Antibody Fv edits against ribosomal protein uL18

The binder covered a face of strands and adjoining loops, with aromatic, aliphatic and basic side chains, on large ribosomal subunit protein uL18 from the Patescibacteria group.

Target sequence: MIKVYKSTQQRRQIAVRAKIRKNSTLPRLSVHRSLKFIYAQIIDDKSGNTLAYAFGKDPVEVGQKIAKLSLDAKIKQVVFDRGPYKYHGRIKKLADSARESGLTL

Starting Fv: VH: QVQLVQSGAEVKKPGSSVKVSCKASGGTFNIYFLHWVRQAPGQGLEWMGIIFFKEGVAYYNQRFKGRVTITADESTSTAYMELSSLRSEDTAVYYCAREGGFFSSSQAFGVWGQGTLVTVSS VL: DIVMTQTPLSLSVTPGQPASISCRSSQSVLDSDGDIQLHWYLQKPGQSPQLLIYEVSNRASGVPDRFSGSGSGTDFTLKISRVEAEDVGVYYCMQTNEDSATFGQGTKLEIK

Predicted structure:
């Protein structure tokens, strides 16, 4: 039997997503970051479809874009999925910007 | 789990181009960030660039000075790396690599392709 | 460009003994989020690299706890508390800052 050790980051992500699934009939705001860029998308977990997405260097601008796209699609409230990231830096700036732009998360 | 499967080995002449493919399968439905890394025989690892699949935007290591083009086809979950004006020192194994692992978004490279040997000889 | 310097470049270790590999960056590897983007890989003979440690000290999935990472500022260390035969290969540190990813030169670990 092969034993697989889960990383701290994997454990954090699994816990966040399990909590989201338990409570959510709402679309999920999922975020990913790498060097230079941050990516956000609104996901309908029932269908697995991406309902909106935004991409860019500036997390504030990406937050504004994703909020506008979500509201234009008549989605006013989402569940924030920060994945394995801490709620700081670009992740926090994006979420704050989306809230300031009218999205409930 | 996500697997990255690369195209087969190639032998090229100096001055020509090579295009290596990297197909993601067997895992998550989304690949967000994919990197290319090369390794000359007996040498270390050299980062070549990153592609952002949904936007098709690539960002390159300046050392290649426009000889590298990285593209993606989201519909087939396949990335491509093309290296032009080949020289003998471009002989290397070329790897694609995905950030993180299962559900992870860390900037470390958690999943690697098997590598593609490109040999440049006259 | 950030230069990553590994020492030693080669290491010969008796099985069961500890090993330590140093990685020094020419400048900070802290990203704009305040995360230290310093990672370690092992490339076993004839294989692709595999992730060992990410963000200084976090073990990747499936990595035994005899591997540990530490460090701060520009100085980082990978330790193997008890080297085993399957640990043979080349170890690389890597940084991923806002602008680039850069590898160290590699440290070849052999069994004596």
């Amino acid at each position: 039997m092969i034993k697989v050790y889960k990383s701290t980051q994997q454990r954090r992500q699994i816990a966040v997503r399990a909590k989201i699934r338990k409570n959510s009939t709402l679309p999920r705001l999922s975020v990913h970051r790498s060097l230079k860029f941050i990516y956000a998308q609104i996901i309908d977990d029932k269908s697995g479809n991406t309902l909106a997405y935004a991409f860019g260097k500036d997390p504030v601008e990406v937050g504004q874009k994703i909020a506008k796209l979500s509201l234009d699609a008549k989605i006013k409230q989402v569940v924030f999925d920060r994945g394995p990231y801490k709620y700081h830096g670009r992740i926090k700036k994006l979420a704050d910007s989306a809230r300031e732009s009218g999205l409930t998360l | 789990q996500v697997q990255l499967v690369q195209s087969g080995a190639e032998v090229k002449k100096p001055g020509s181009s090579v295009k290596v493919s990297c197909k993601a399968s067997g895992g998550t439905f989304n690949i967000y960030f994919l990197h290319w890394v090369r390794q000359a025989p007996g040498q270390g690892l050299e980062w070549m660039g990153i592609i952002f699949f949904k936007e098709g935007v690539a960002y390159y290591n300046q050392r290649f000075k426009g000889r590298v083009t990285i593209t993606a086809d989201e519909s087939t979950s396949t990335a491509y790396m093309e290296l032009s004006s080949l020289r003998s020192e471009d002989t290397a194994v070329y790897y694609c690599a995905r950030e993180g692992g299962f559900f992870s978004s860390s900037q470390a490279f958690g999943v690697w392709g098997q590598g593609t040997l490109v040999t440049v000889s006259s | 460009d950030i230069v990553m310097t590994q020492t030693p470049l080669s290491l010969s270790v008796t099985p069961g003994q500890p090993a330590s590999i140093s990685c020094r960056s020419s400048q900070s590897v802290l990203d704009s989020d305040g995360d230290i983007q310093l990672h370690w890989y092992l490339q076993k003979p004839g294989q692709s690299p595999q992730l060992l440690i990410y963000e200084v000290s976090n073990r990747a999935s499936g990595v035994p706890d005899r591997f540990s990472g530490s460090g701060s500022g520009t100085d980082f260390t990978l330790k193997i508390s008890r080297v085993e035969a399957e640990d043979v290969g080349v170890y690389y540190c890597m940084q991923t800052n806002e602008d680039s990813a850069t590898f160290g030169q590699g440290t070849k670990l052999e069994i004596k």

All structures and outcomes were computed rather than measured, so every binding effect is a prediction. H: and L: mark the binder's heavy and light chains, and unprefixed residues belong to the target. Numbering is sequential along each chain.

In the starting model, CDR-H2 lay against F37, Y39, Y53 and F55, while H:W47 and H:I50 touched L35. Three CDR-L1 aspartates gathered around R33, and CDR-L3 met K36.

Step 1. The edit considered was L:D33H in CDR-L1, which tended to leave predicted binding alone. The aspartate had formed salt bridges with R33 and R90. Histidine gave these up but kept a backbone hydrogen bond with H88 and rested against R33, Y85 and H88. New contacts from L:Y54 to Q10 and L:N58 to S7 may have offset the loss. The starting design remained the current lead.

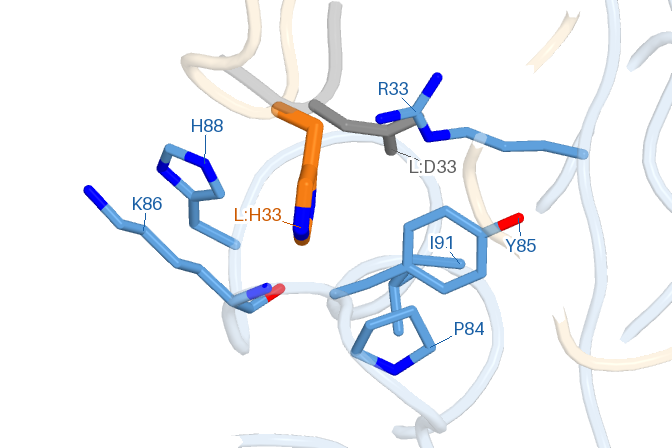
L:D33H with the old binder overlaid on the new pose, showing the old side chain in gray, the new in orange, and target residues including R33, Y85 and H88 in blue. Throughout, dashed lines are the polar contacts of just the one model drawn; a bond that most other predictions lack is treated as absent in the text.

Step 2. When H:S105T was applied in CDR-H3, binding was expected to persist about unchanged. Serine had touched P84 and Y85, whereas threonine, larger by a methyl group, touched only Y85. The edit was not kept.

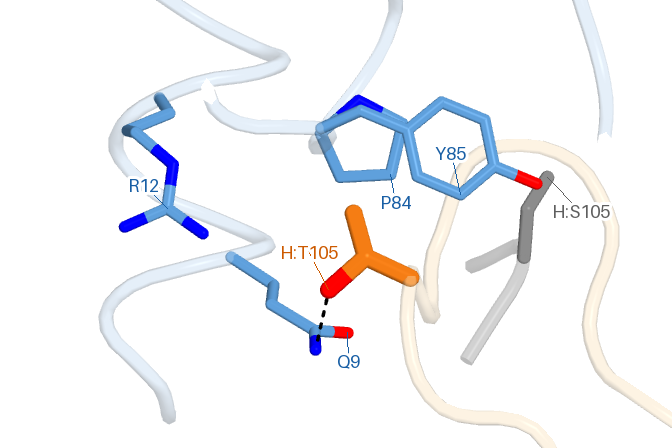
H:S105T near Q9, R12, P84 and Y85, with the old binder overlaid on the new pose.

Step 3. The H:F52I variant seemed, in the model, to bind about as strongly as the current lead. Isoleucine met F37 and F55 from CDR-H2 as phenylalanine had, suggesting that a branched hydrophobic side chain could stand in for the ring. Phenylalanine was retained.

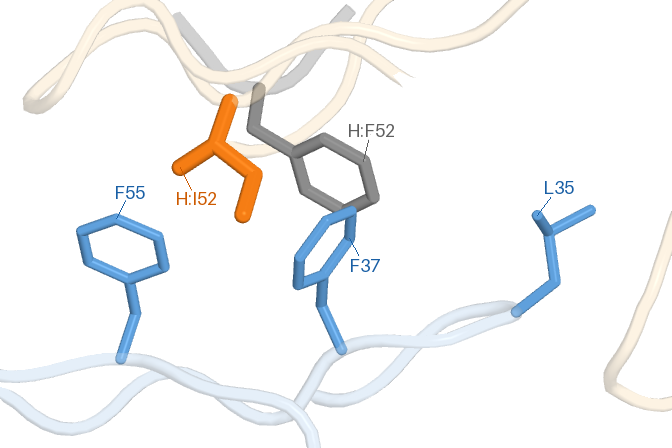
H:F52I beside L35, F37 and F55.

Step 4. The variant combining L:D33N and L:D99G probably bound less strongly than the current lead, by prediction. L:D33 had paired with R33 and R90, and L:D99 in CDR-L3 with K36. The variant could not be placed reliably on the target, so its contacts were unknown. Removing two negative charges opposite basic residues was a plausible cause, but neither edit was isolated. Both were dropped.

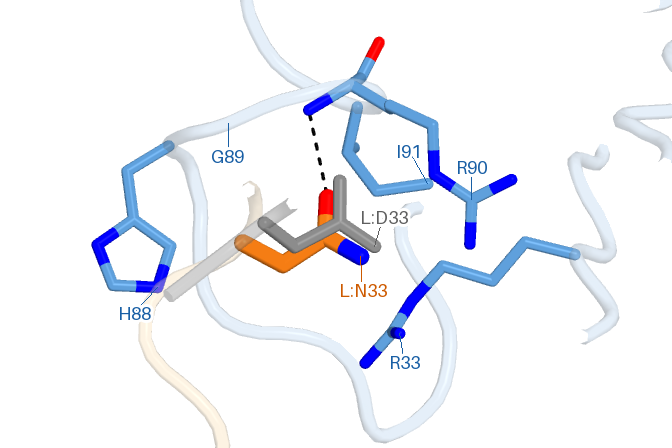
L:D33N with R33, H88, G89, R90 and I91.

Step 5. Next came H:F52Q, which tended to leave computed binding where it was. Glutamine kept the contact with F55 and lost the one with F37. A fairly long polar side chain was apparently tolerated here too, and the current lead stood.

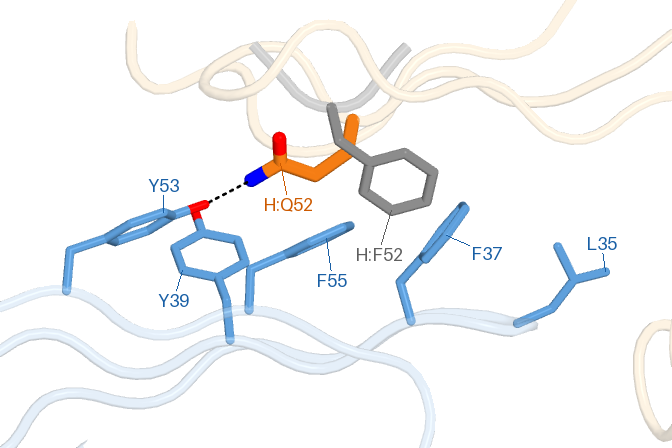
H:F52Q among L35, F37, Y39, Y53 and F55.

Step 6. When L:Q37R and L:D99E were applied together, binding was predicted to strengthen. L:Q37 in CDR-L1 had only grazed R33, and arginine placed a positive charge near both R33 and R90, normally an unfavorable arrangement. L:E99 kept the K36 salt bridge with a side chain one methylene longer, while L:D31 gained a bridge to R90. That added pairing may have helped, but the contacts did not clearly explain the gain or assign it to either edit. Both entered the current lead.

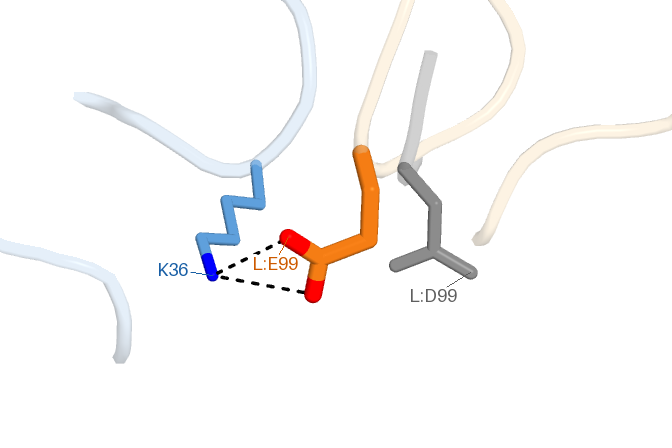
L:D99E opposite K36.

Step 7. The variant with H:F52H and H:F103I seemed to bind less strongly than the current lead in the calculation. H:F52 now lay against Y39 and F55, and histidine preserved both contacts. H:F103 in CDR-H3 had touched Q9, Q10 and Q13, whereas isoleucine found no lasting partner. That lost packing was one likely cost, though the more polar histidine could also have contributed. Neither edit was kept.

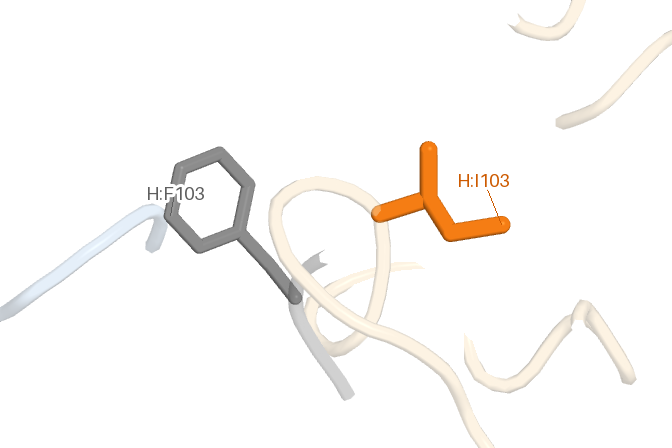
H:F103I, with the old binder overlaid on the new pose.

Step 8. The H:I31F variant probably bound more strongly, according to the model. Isoleucine at this CDR-H1 position had made no consistent contact. Phenylalanine reached Y39, Q41, T50 and Y53, and a backbone hydrogen bond formed with Y39. Its broad ring presumably covered strand surface that isoleucine could not reach. Among other changes, L:D31 traded R90 for R33, L:E98 gained contacts with L35 and R90, L:R37 was no longer close to R90, and H:Y32 left H32. This became the current lead.

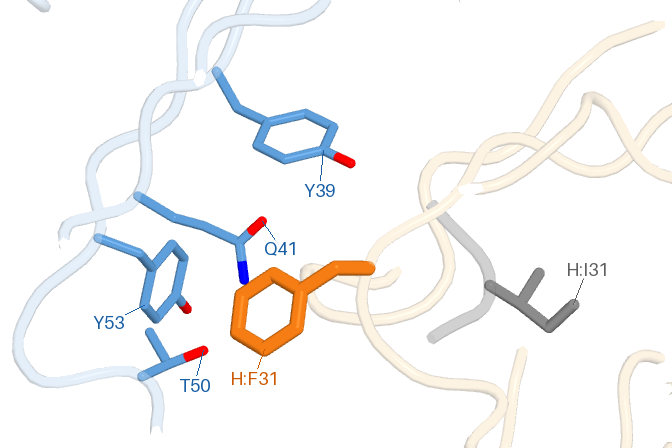
H:I31F with Y39, Q41, T50 and Y53, the old binder overlaid on the new pose.

Step 9. At the same position, H:F31P tended to worsen predicted binding. Proline retained neither the ring's packing nor the hydrogen bond with Y39. Like isoleucine, it failed to engage the target, which supported the inference that reach and surface area mattered here. H:F31 stayed.

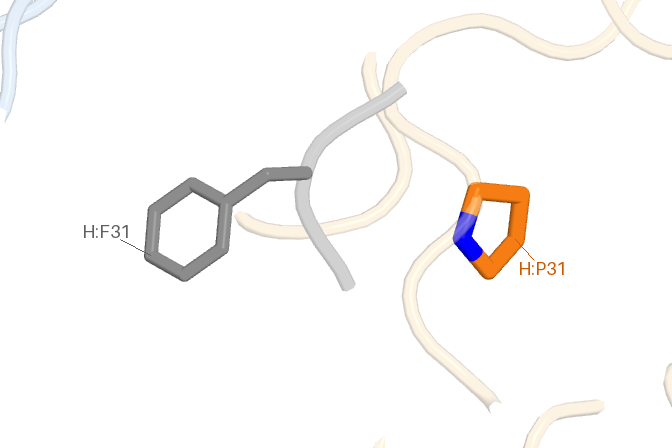
H:F31P, with the old binder overlaid on the new pose.

Step 10. With H:K54R and H:E99W applied, binding was expected to weaken greatly. Arginine touched Y53 as lysine had. In CDR-H3, tryptophan exchanged the glutamate's hydrogen bond to S34 for contact with L35. The binder shifted, and H:F31 lost Y39 and Q41 to H:Y32. A bulky indole in a polar site may have forced the move, although the edits were not tested separately. Both were discarded.

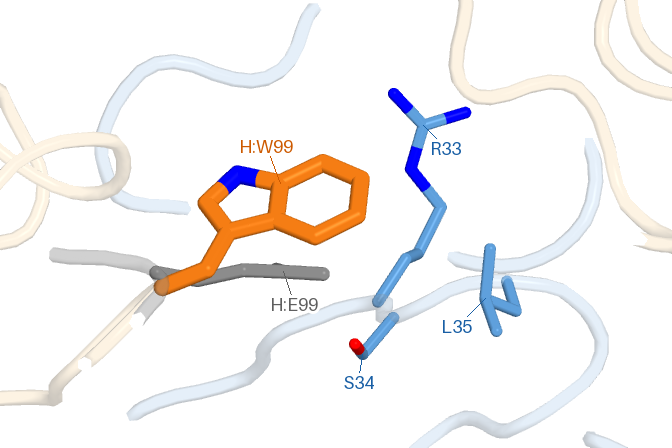
H:E99W beside R33, S34 and L35.

Step 11. It seemed from the prediction that the L:T96L variant bound more strongly than the current lead. Threonine in CDR-L3 had lacked a stable target contact, while the longer, nonpolar leucine reached L35, plausibly extending the hydrophobic enclosure around that loop residue. H:Q107 moved its packing from S34 to Y85, and L:E98 lost its bridge to R90. The edit was carried forward.

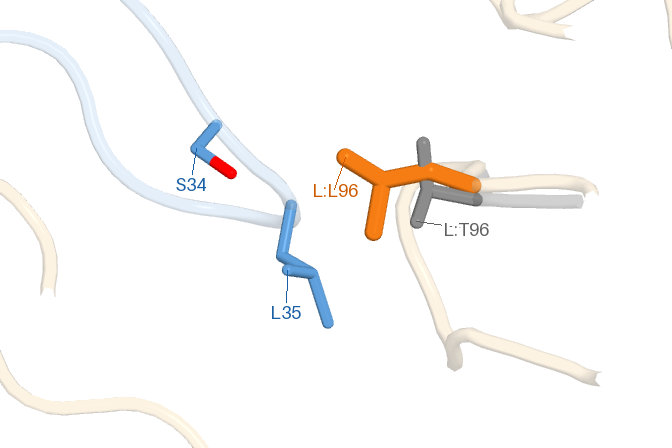
L:T96L next to S34 and L35.

Step 12. The L:D31L variant probably bound less strongly, as modelled. The aspartate's salt bridge to R33 disappeared, and leucine made no steady contact in its place. L:E98 also lost L35, and L:E99 its bridge to K36. The carboxylate may therefore have helped seat the light chain as well as pairing with R33. It was retained.

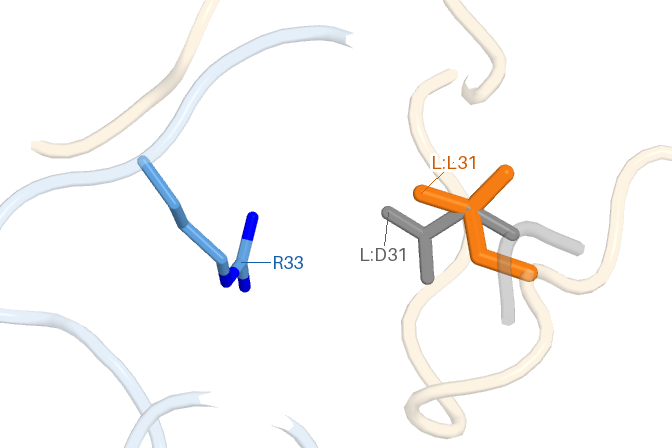
L:D31L near R33.

Step 13. The pair H:E55D and H:Y59T, both in CDR-H2, tended to worsen computed binding sharply. The shorter aspartate kept the hydrogen bond to Y53 and the packing against Y53 and F55. Tyrosine had spanned L35, K36 and F37, but threonine reached only F37. Loss of the ring was the more visible explanation, though a cost from shortening the acid could not be excluded. The current lead was unchanged.

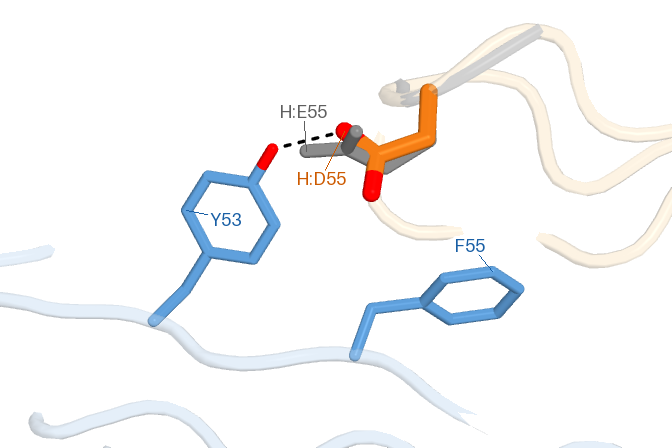
H:E55D with Y53 and F55.

Step 14. When H:F52S was applied, binding was predicted to weaken greatly. Serine still touched Y39 and F55, but H:E55 moved its packing from Y53 to Y39, H:F31 lost its backbone hydrogen bond with Y39, and H:Q107 no longer rested against Y85. Since isoleucine and glutamine had been tolerated, albeit in the starting design, this position seemed to need enough bulk to support its neighbors more than aromaticity itself. The edit was dropped.

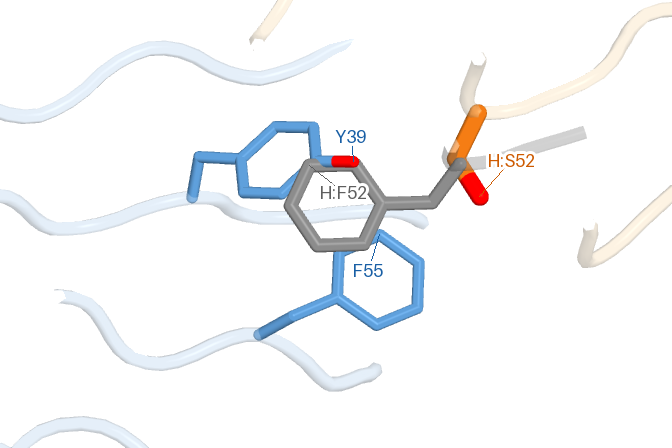
H:F52S beside Y39 and F55.

Step 15. The L:D35Y variant probably bound less strongly than the current lead, by the calculation. This CDR-L1 aspartate had formed a salt bridge with R33 and a hydrogen bond with H88. Tyrosine lay against R33, Y85, K86 and H88 and hydrogen-bonded to the K86 backbone, while H:S105 replaced H:Q107 against Y85. The wider contact apparently did not repay the lost charge pairing, and aspartate stayed.

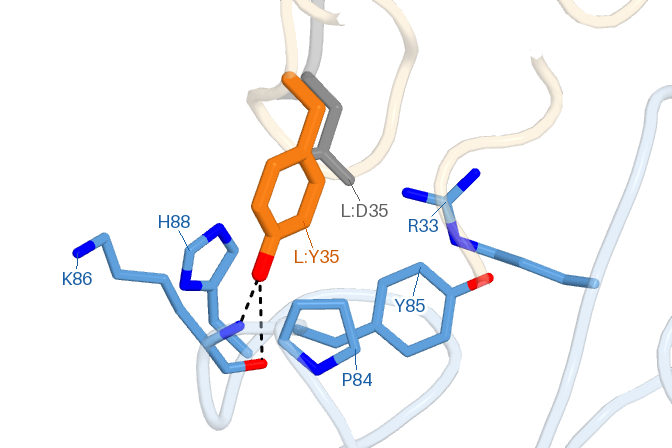
L:D35Y among R33, P84, Y85, K86 and H88.

The best design overall was the one from step 11, carrying H:I31F, L:Q37R, L:T96L and L:D99E. It was predicted to bind far better than the start, and its interface was modelled with confidence.

Final Fv: VH: QVQLVQSGAEVKKPGSSVKVSCKASGGTFNFYFLHWVRQAPGQGLEWMGIIFFKEGVAYYNQRFKGRVTITADESTSTAYMELSSLRSEDTAVYYCAREGGFFSSSQAFGVWGQGTLVTVSS VL: DIVMTQTPLSLSVTPGQPASISCRSSQSVLDSDGDIRLHWYLQKPGQSPQLLIYEVSNRASGVPDRFSGSGSGTDFTLKISRVEAEDVGVYYCMQLNEESATFGQGTKLEIK

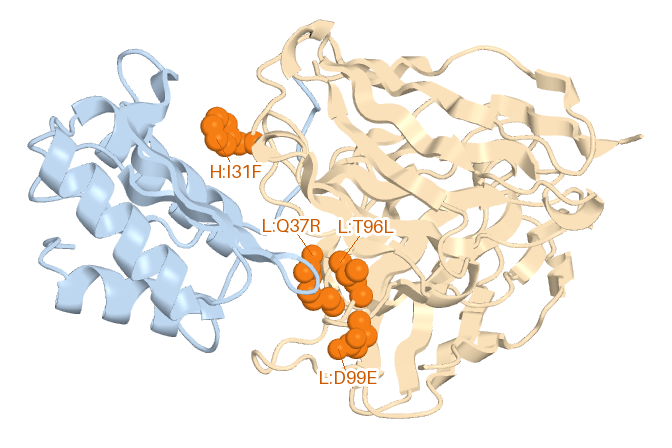
The whole final complex, with the target in pale blue, the binder in pale orange, and side chains that differ from the start as orange spheres.

Against this target's strands, the predictions favored large side chains: an aromatic ring at H:31 over Y39, Q41, T50 and Y53, and a reasonably bulky residue at H:52 beside F55. Around L35 they favored a hydrophobic enclosure, with leucine at L:96 joining H:W47, H:I50 and H:Y59. Opposite the basic patch they favored acids at L:31 and L:35 for R33, whereas L:33 tolerated histidine. Glutamate at L:99, facing K36, was favored together with L:R37, their separate contributions unknown. The models disfavored proline at H:31, serine at H:52, and trading the acids at L:31 or L:35 for leucine or tyrosine, respectively. On the weaker evidence of paired edits, they also argued against neutralizing L:33 and L:99 together, shrinking the rings at H:59 or H:103, and replacing the H:E99 hydrogen bond to S34 with bulk.